# Mutating a nanobody against human mitochondrial amidoxime reducing component 2

The target was the MOSC domain of human mitochondrial amidoxime reducing component 2.

Target sequence: GRTSRKLLPTLDQNFQVAYPDYCPLLIMTDASLVDLNTRMEKKMKMENFRPNIVVTGCDAFEEDTWDELLIGSVEVKKVMACPRCILTTVDPDTGVIDRKQPLDTLKSYRLCDPSERELYKLSPLFGIYYSVEKIGSLRVGDPVYRM

Starting nanobody, numbered sequentially along the chain: DVQLVESGGGLVQAGGSLRLSCAASGFTFSNDLMYWGRQAPGKGREWVSGISPDGKNTAYASSVKGRFTISRDNAKNTLYLQMNNLKPEDTALYYCARRPANPRAGRGAGYIHWGQGTQVTVSS

All structures and outcomes were computed rather than measured, with changes in binding reflecting how a structure prediction model rated each mutant's interface.

## p.Leu33Ile, p.Pro53His and p.Ala109Ser

Together, p.Leu33Ile in CDR1, p.Pro53His in CDR2 and p.Ala109Ser in CDR3 were predicted to impair binding severely relative to the starting nanobody, which remained the working design. Leu33 had rested against target Arg39, while Pro53 had no stable partner and Ala109 only grazed the surface. The mutant could not be placed reliably on the target, and no single mutation could be blamed.

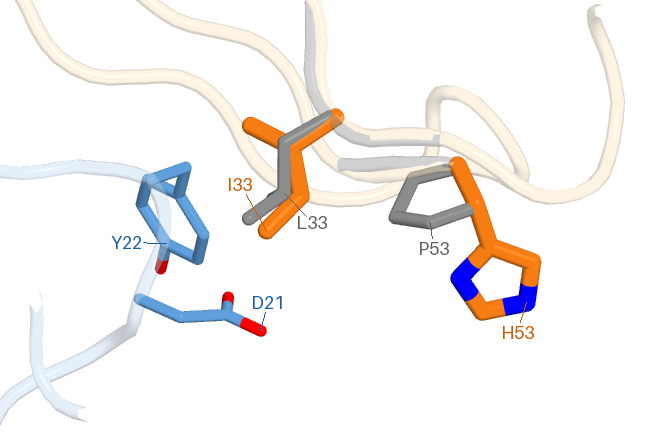
Mutations p.Leu33Ile and p.Pro53His, with the old binder laid onto the new pose, old side chains gray, new ones orange, and target Asp21 and Tyr22 blue. These views use one predicted model apiece and draw its polar contacts as dashes; the discussion ignores those that don't recur across predictions.

## p.Ala109Gln

The CDR3 mutant p.Ala109Gln came out behind the working design in the prediction. Like alanine, glutamine merely skimmed target Phe61, Asp64 and Thr65. Although some contacts formed elsewhere, binder Ala105 left target Arg110 and Leu111, and binder Arg99 lost its hydrogen bond to the target's Ala60 backbone. The longer side chain may have shifted the loop.

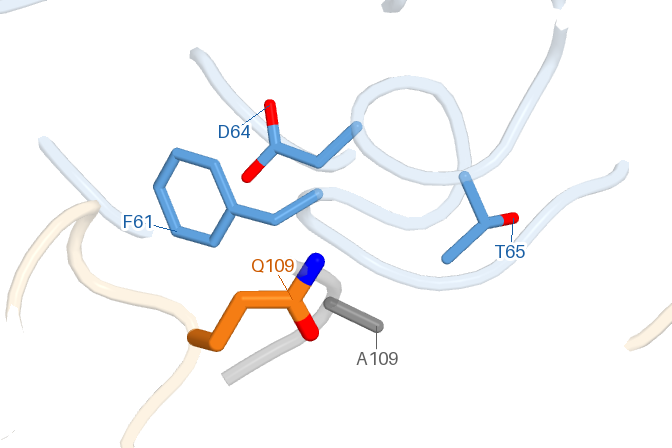
Mutation p.Ala109Gln near target Phe61, Asp64 and Thr65, with the old binder overlaid on the new pose.

## p.Asn57Arg

In CDR2, p.Asn57Arg was inferior by the score and was dropped. Asparagine had touched target Met40 and hydrogen-bonded to the backbone of target Glu41. Arginine lay against target Arg39 and Met40 and formed a salt bridge with Glu41, but the backbone bond disappeared, as did the salt bridge from binder Arg45 to target Asp59. The new charge pair apparently did not repay those losses.

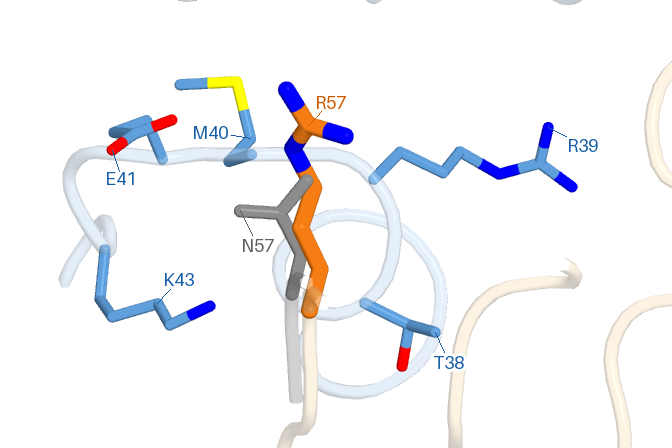
Mutation p.Asn57Arg beside target Arg39, Met40 and Glu41.

## p.Ala105Trp

The CDR3 mutation p.Ala105Trp was predicted to diminish binding and was not kept. Alanine had nestled against target Arg110 and Leu111, whereas tryptophan lay on target Pro114 and Arg117. The bulky ring probably could not occupy the original spot, and a new salt bridge from binder Arg107 to target Asp64 did not rescue the mutant.

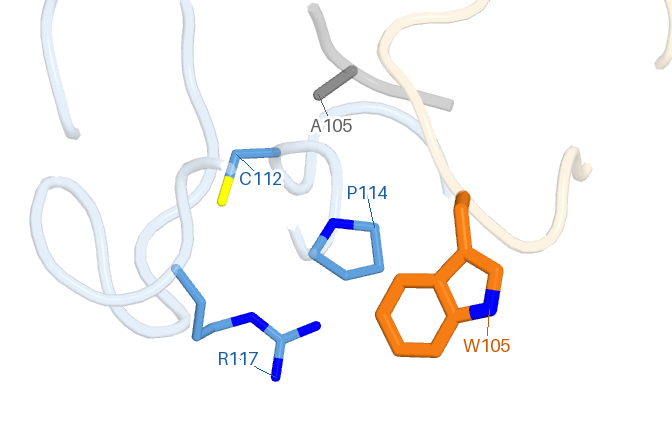
Mutation p.Ala105Trp with target Cys112, Pro114 and Arg117, the old binder superimposed on the new pose.

## p.Asn57Leu

With p.Asn57Leu, the nanobody fell far behind in the prediction, so the working design stood. No dependable binding arrangement emerged. Leucine is close to asparagine in size, but its side chain cannot hydrogen-bond to the backbone of target Glu41. Since arginine had also lost that bond, the short amide seemed particularly suited to this CDR2 position.

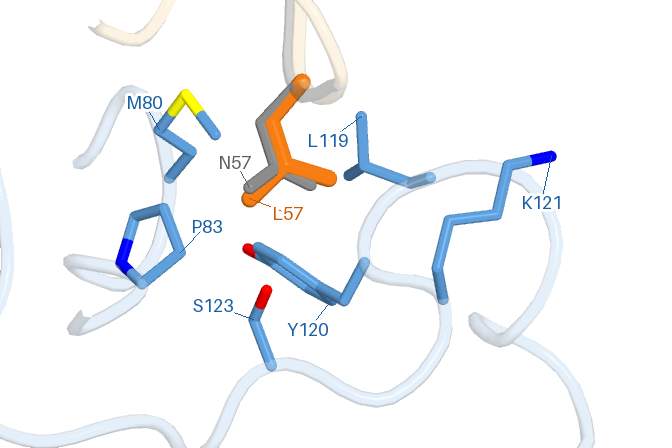
Mutation p.Asn57Leu with target Met80, Pro83 and Tyr120, the old binder laid onto the new pose.

## p.Ala105His

The mutant p.Ala105His was probably inferior by the score and was set aside. Histidine exchanged alanine's packing against target Arg110 and Leu111 for a hydrogen bond to target Asp113. Further hydrogen bonds appeared elsewhere, but as with tryptophan, leaving the original CDR3 contact patch may have cost more than the new interactions supplied.

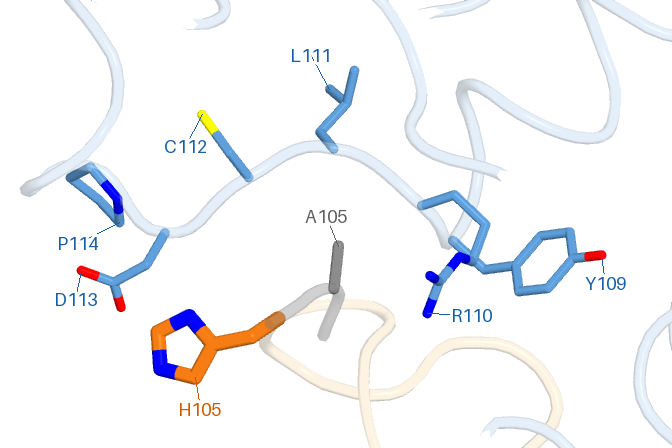
Mutation p.Ala105His alongside target Arg110, Leu111 and Asp113.

## p.Tyr35Gln

In CDR1, p.Tyr35Gln was predicted to impair binding greatly, and tyrosine was retained. Binder Tyr35 had hydrogen-bonded to target Asp35 while pressing against both that residue and target Thr38. The mutant had no trustworthy pose. Glutamine can also form hydrogen bonds, so the reach and flat surface of the aromatic ring were plausibly important.

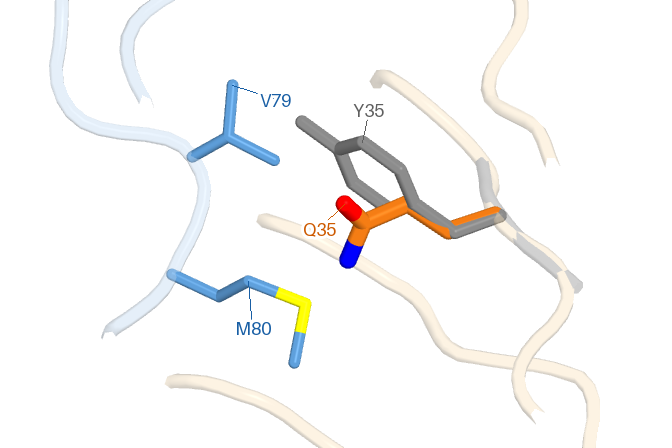
Mutation p.Tyr35Gln with target Val79 and Met80, the old binder overlaid on the new pose.

## p.Ala105Met

The prediction put p.Ala105Met behind the working design, which stayed unchanged. Methionine settled on target Ser108 and Tyr109 instead of Arg110 and Leu111, and binder Arg99 lost its bond to the target's Ala60 backbone. Like tryptophan and histidine, this flexible side chain ended up away from alanine's partners, suggesting that the location of the packing mattered.

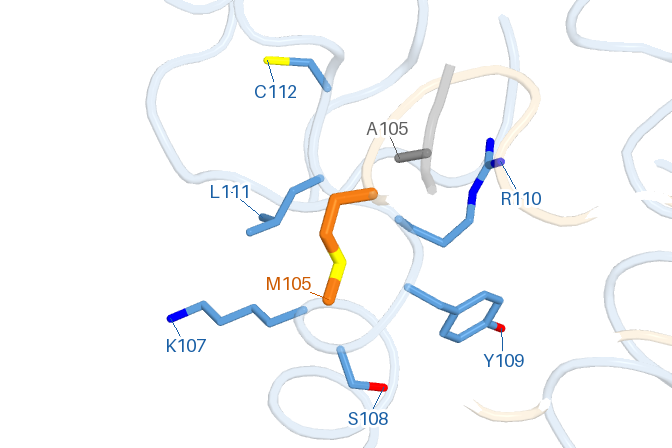
Mutation p.Ala105Met beside target Ser108, Tyr109, Arg110 and Leu111.

## p.Asn57Lys, p.Ala59Arg and p.Gly108Glu

A mutant combining p.Asn57Lys and p.Ala59Arg in CDR2 with p.Gly108Glu in CDR3 was far inferior by the score and was discarded. Asn57 had engaged target Met40 and Glu41, Ala59 had sat against target Asn37 and Thr38, and Gly108 had brushed target Asp64. Crowding at position 59, repulsion from Asp64 and loss of the asparagine were all possible causes, but without a reliable pose or separate mutants they could not be distinguished.

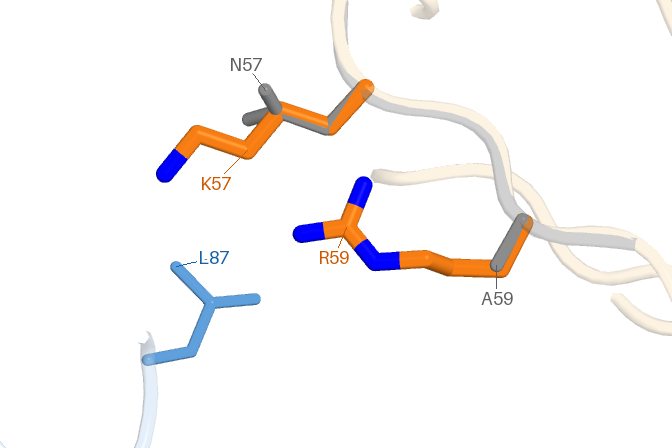
Mutations p.Asn57Lys and p.Ala59Arg with target Leu87, the old binder superimposed on the new pose.

## p.Gly50Ser

The CDR2 mutation p.Gly50Ser was predicted to diminish binding sharply and was not carried forward. Glycine had made only glancing contact with target Val34 and Thr38, yet serine left the nanobody's placement uncertain. Perhaps there was no room for a side chain, or the backbone needed a conformation that glycine adopts more easily.

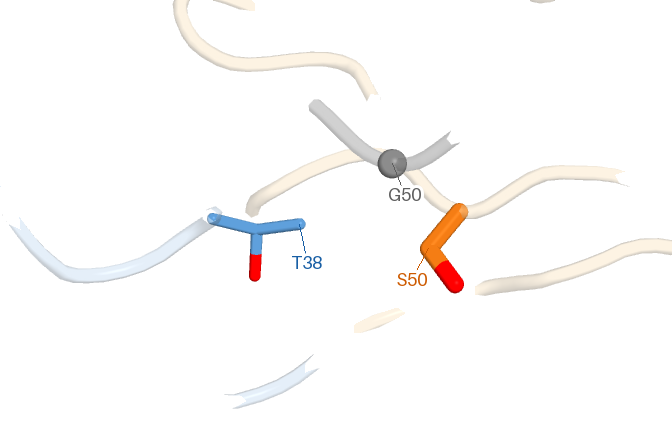
Mutation p.Gly50Ser near target Thr38.

## p.Asn31Lys, p.Ser52Asn and p.Tyr111Ser

A mutant combining p.Asn31Lys in CDR1, p.Ser52Asn in CDR2 and p.Tyr111Ser in CDR3 came out ahead in the prediction and became the working design. Positions 31 and 111 had no persistent target contact before or after, and position 52 still only grazed target Thr38.

Elsewhere, binder Trp47 gained a hydrogen bond to target Asp59, and binder Arg107 gained one to the target's Leu111 backbone. However, binder Glu46 approached the similarly charged target Asp30, and the binder lost its Ala105 packing and the bond from Arg99 to target Ala60. These mixed changes did not clearly explain the gain, and no individual mutation could be credited.

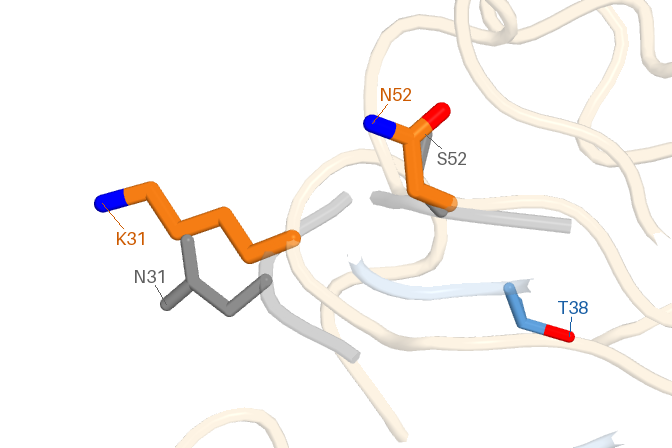
Mutations p.Ser52Asn and p.Asn31Lys, shown with target Thr38.

## p.Thr58Glu

Against the new working design, p.Thr58Glu in CDR2 was greatly inferior by the score and was dropped. Thr58 had hydrogen-bonded to target Lys43 through its backbone. Glutamate might seem a natural partner for lysine, but no convincing complex emerged. The old contact did not explain this, although threonine's branched side chain may have supported the local backbone shape.

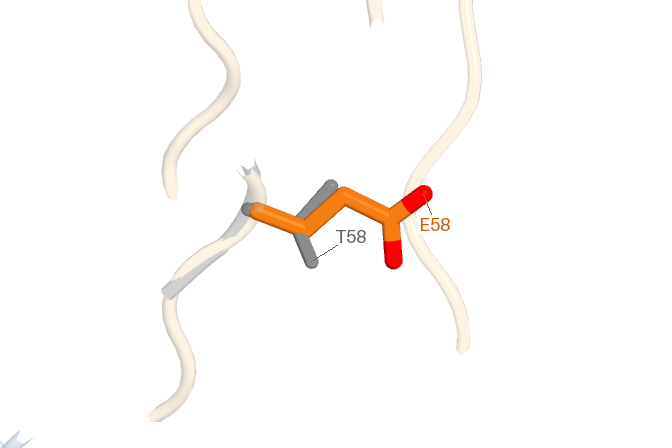
Mutation p.Thr58Glu, with the old binder laid onto the new pose and no target residue near enough to draw.

## p.Tyr35Lys

The CDR1 mutant p.Tyr35Lys landed far behind in the prediction, leaving the working design intact. Lysine could in principle have paired with target Asp35, but the model found no reliable placement. As with glutamine, a flexible polar chain seemed a poor substitute for a ring that covered target Asp35 and Thr38 while positioning a hydrogen bond.

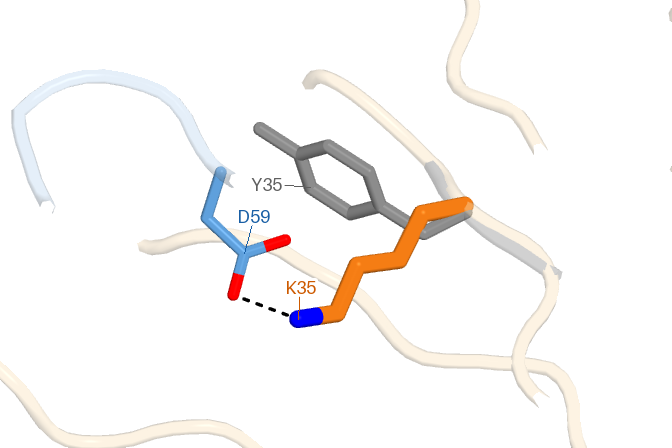
Mutation p.Tyr35Lys with target Asp59, the old binder overlaid on the new pose.

## p.Ala101Pro

In CDR3, p.Ala101Pro was predicted to improve binding and joined the working design. Alanine had lacked a steady partner, and proline only lightly touched target Arg39, so contacts explained little. Because proline restricts backbone rotation, it may have favored a loop shape that suited the target.

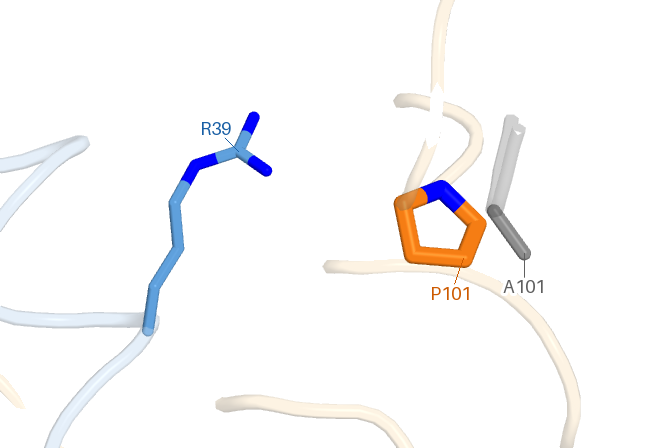
Mutation p.Ala101Pro beside target Arg39.

## p.Arg107Ser

The CDR3 mutant p.Arg107Ser was slightly superior by the score and became the working design. Arg107 had by then formed a salt bridge with target Glu116, whereas serine merely brushed target Asp64. Meanwhile, binder Pro103 came to rest on target Tyr109. The smaller residue may have let the loop settle, narrowly outweighing the lost charge pair.

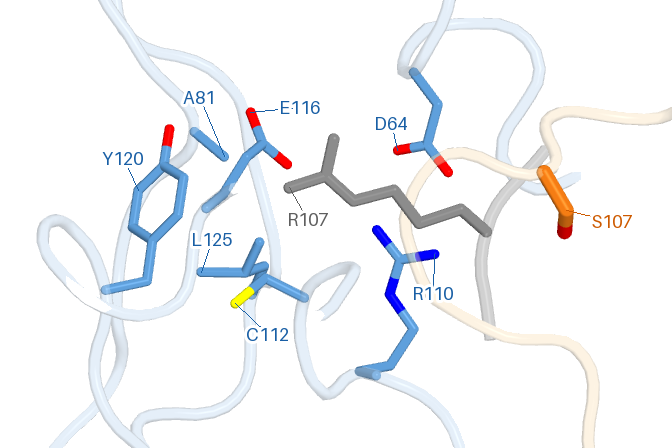
Mutation p.Arg107Ser among target Asp64, Arg110 and Glu116.

## p.Ala105Ile

With p.Ala105Ile, the nanobody came out about level in the prediction, and alanine was kept. In the working design, Ala105 now made backbone-to-backbone hydrogen bonds with target Tyr109 and Leu111 and lay against target Arg110 and Leu125. Isoleucine contacted Arg110, Leu111 and Leu125 without those bonds, and binder Asn57, Arg99 and Pro103 also lost contacts. Staying on this patch may have compensated. A larger residue was therefore tolerated, though in a different background from the earlier substitutions here.

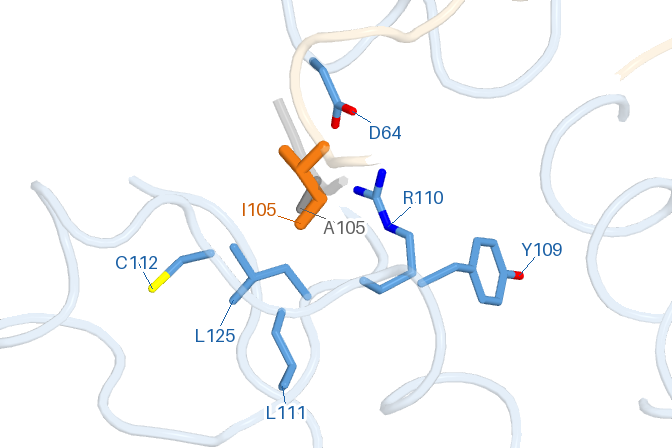
Mutation p.Ala105Ile with target Tyr109, Arg110, Leu111 and Leu125.

## The resulting design

The best design carried p.Asn31Lys, p.Ser52Asn, p.Ala101Pro, p.Arg107Ser and p.Tyr111Ser. It came out far ahead of the starting nanobody in the prediction, with a confidently modelled interface.

Final sequence: DVQLVESGGGLVQAGGSLRLSCAASGFTFSKDLMYWGRQAPGKGREWVSGINPDGKNTAYASSVKGRFTISRDNAKNTLYLQMNNLKPEDTALYYCARRPPNPRAGSGAGSIHWGQGTQVTVSS

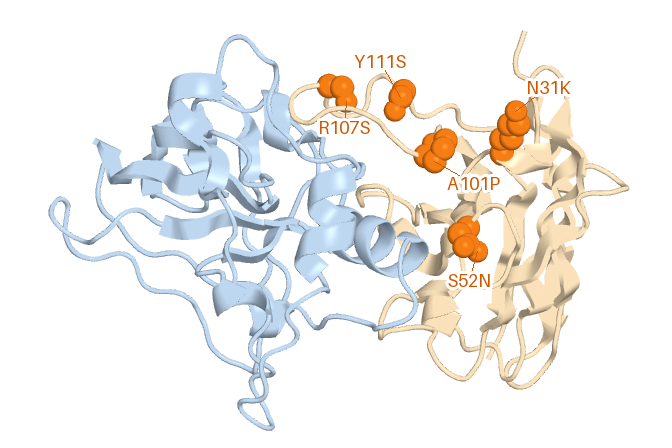
The whole final complex, with the target pale blue, the binder pale orange and side chains that differ from the start as orange spheres.

## What the predictions favored

Around target residues 35 to 43, the predictions favored keeping the binder's aromatic, hydrogen-bonding Tyr35, the short amide of Asn57, glycine at 50 and threonine at 58. Binder Leu33 and Ala59 added nonpolar packing, and Arg99 supplied a positive partner for target Asp35. The framework also took part, with Arg45 forming a salt bridge to target Asp59 and Trp47 and Trp114 lying against it. These additional roles rested on modelled contacts, since none of those residues was mutated alone.

In CDR3, the predictions favored proline at 101, whose backbone hydrogen-bonded to target Arg39 in the final model, and slightly preferred serine to arginine at 107. Binder Pro103 met target Tyr109, and the Gly106 backbone bonded to target Asp64. Position 105 suited alanine or isoleucine, nonpolar residues that stayed beside target Arg110 and Leu111.

The changes to avoid, by these predictions, were replacing Tyr35 with a flexible polar chain, giving up the Asn57 amide, enlarging Gly50, putting glutamate at 58 and drawing residue 105 off its patch. A potential new salt bridge was a poor guide on its own, and the predicted gains all came from mutations that left the main CDR1, CDR2 and framework contact residues in place.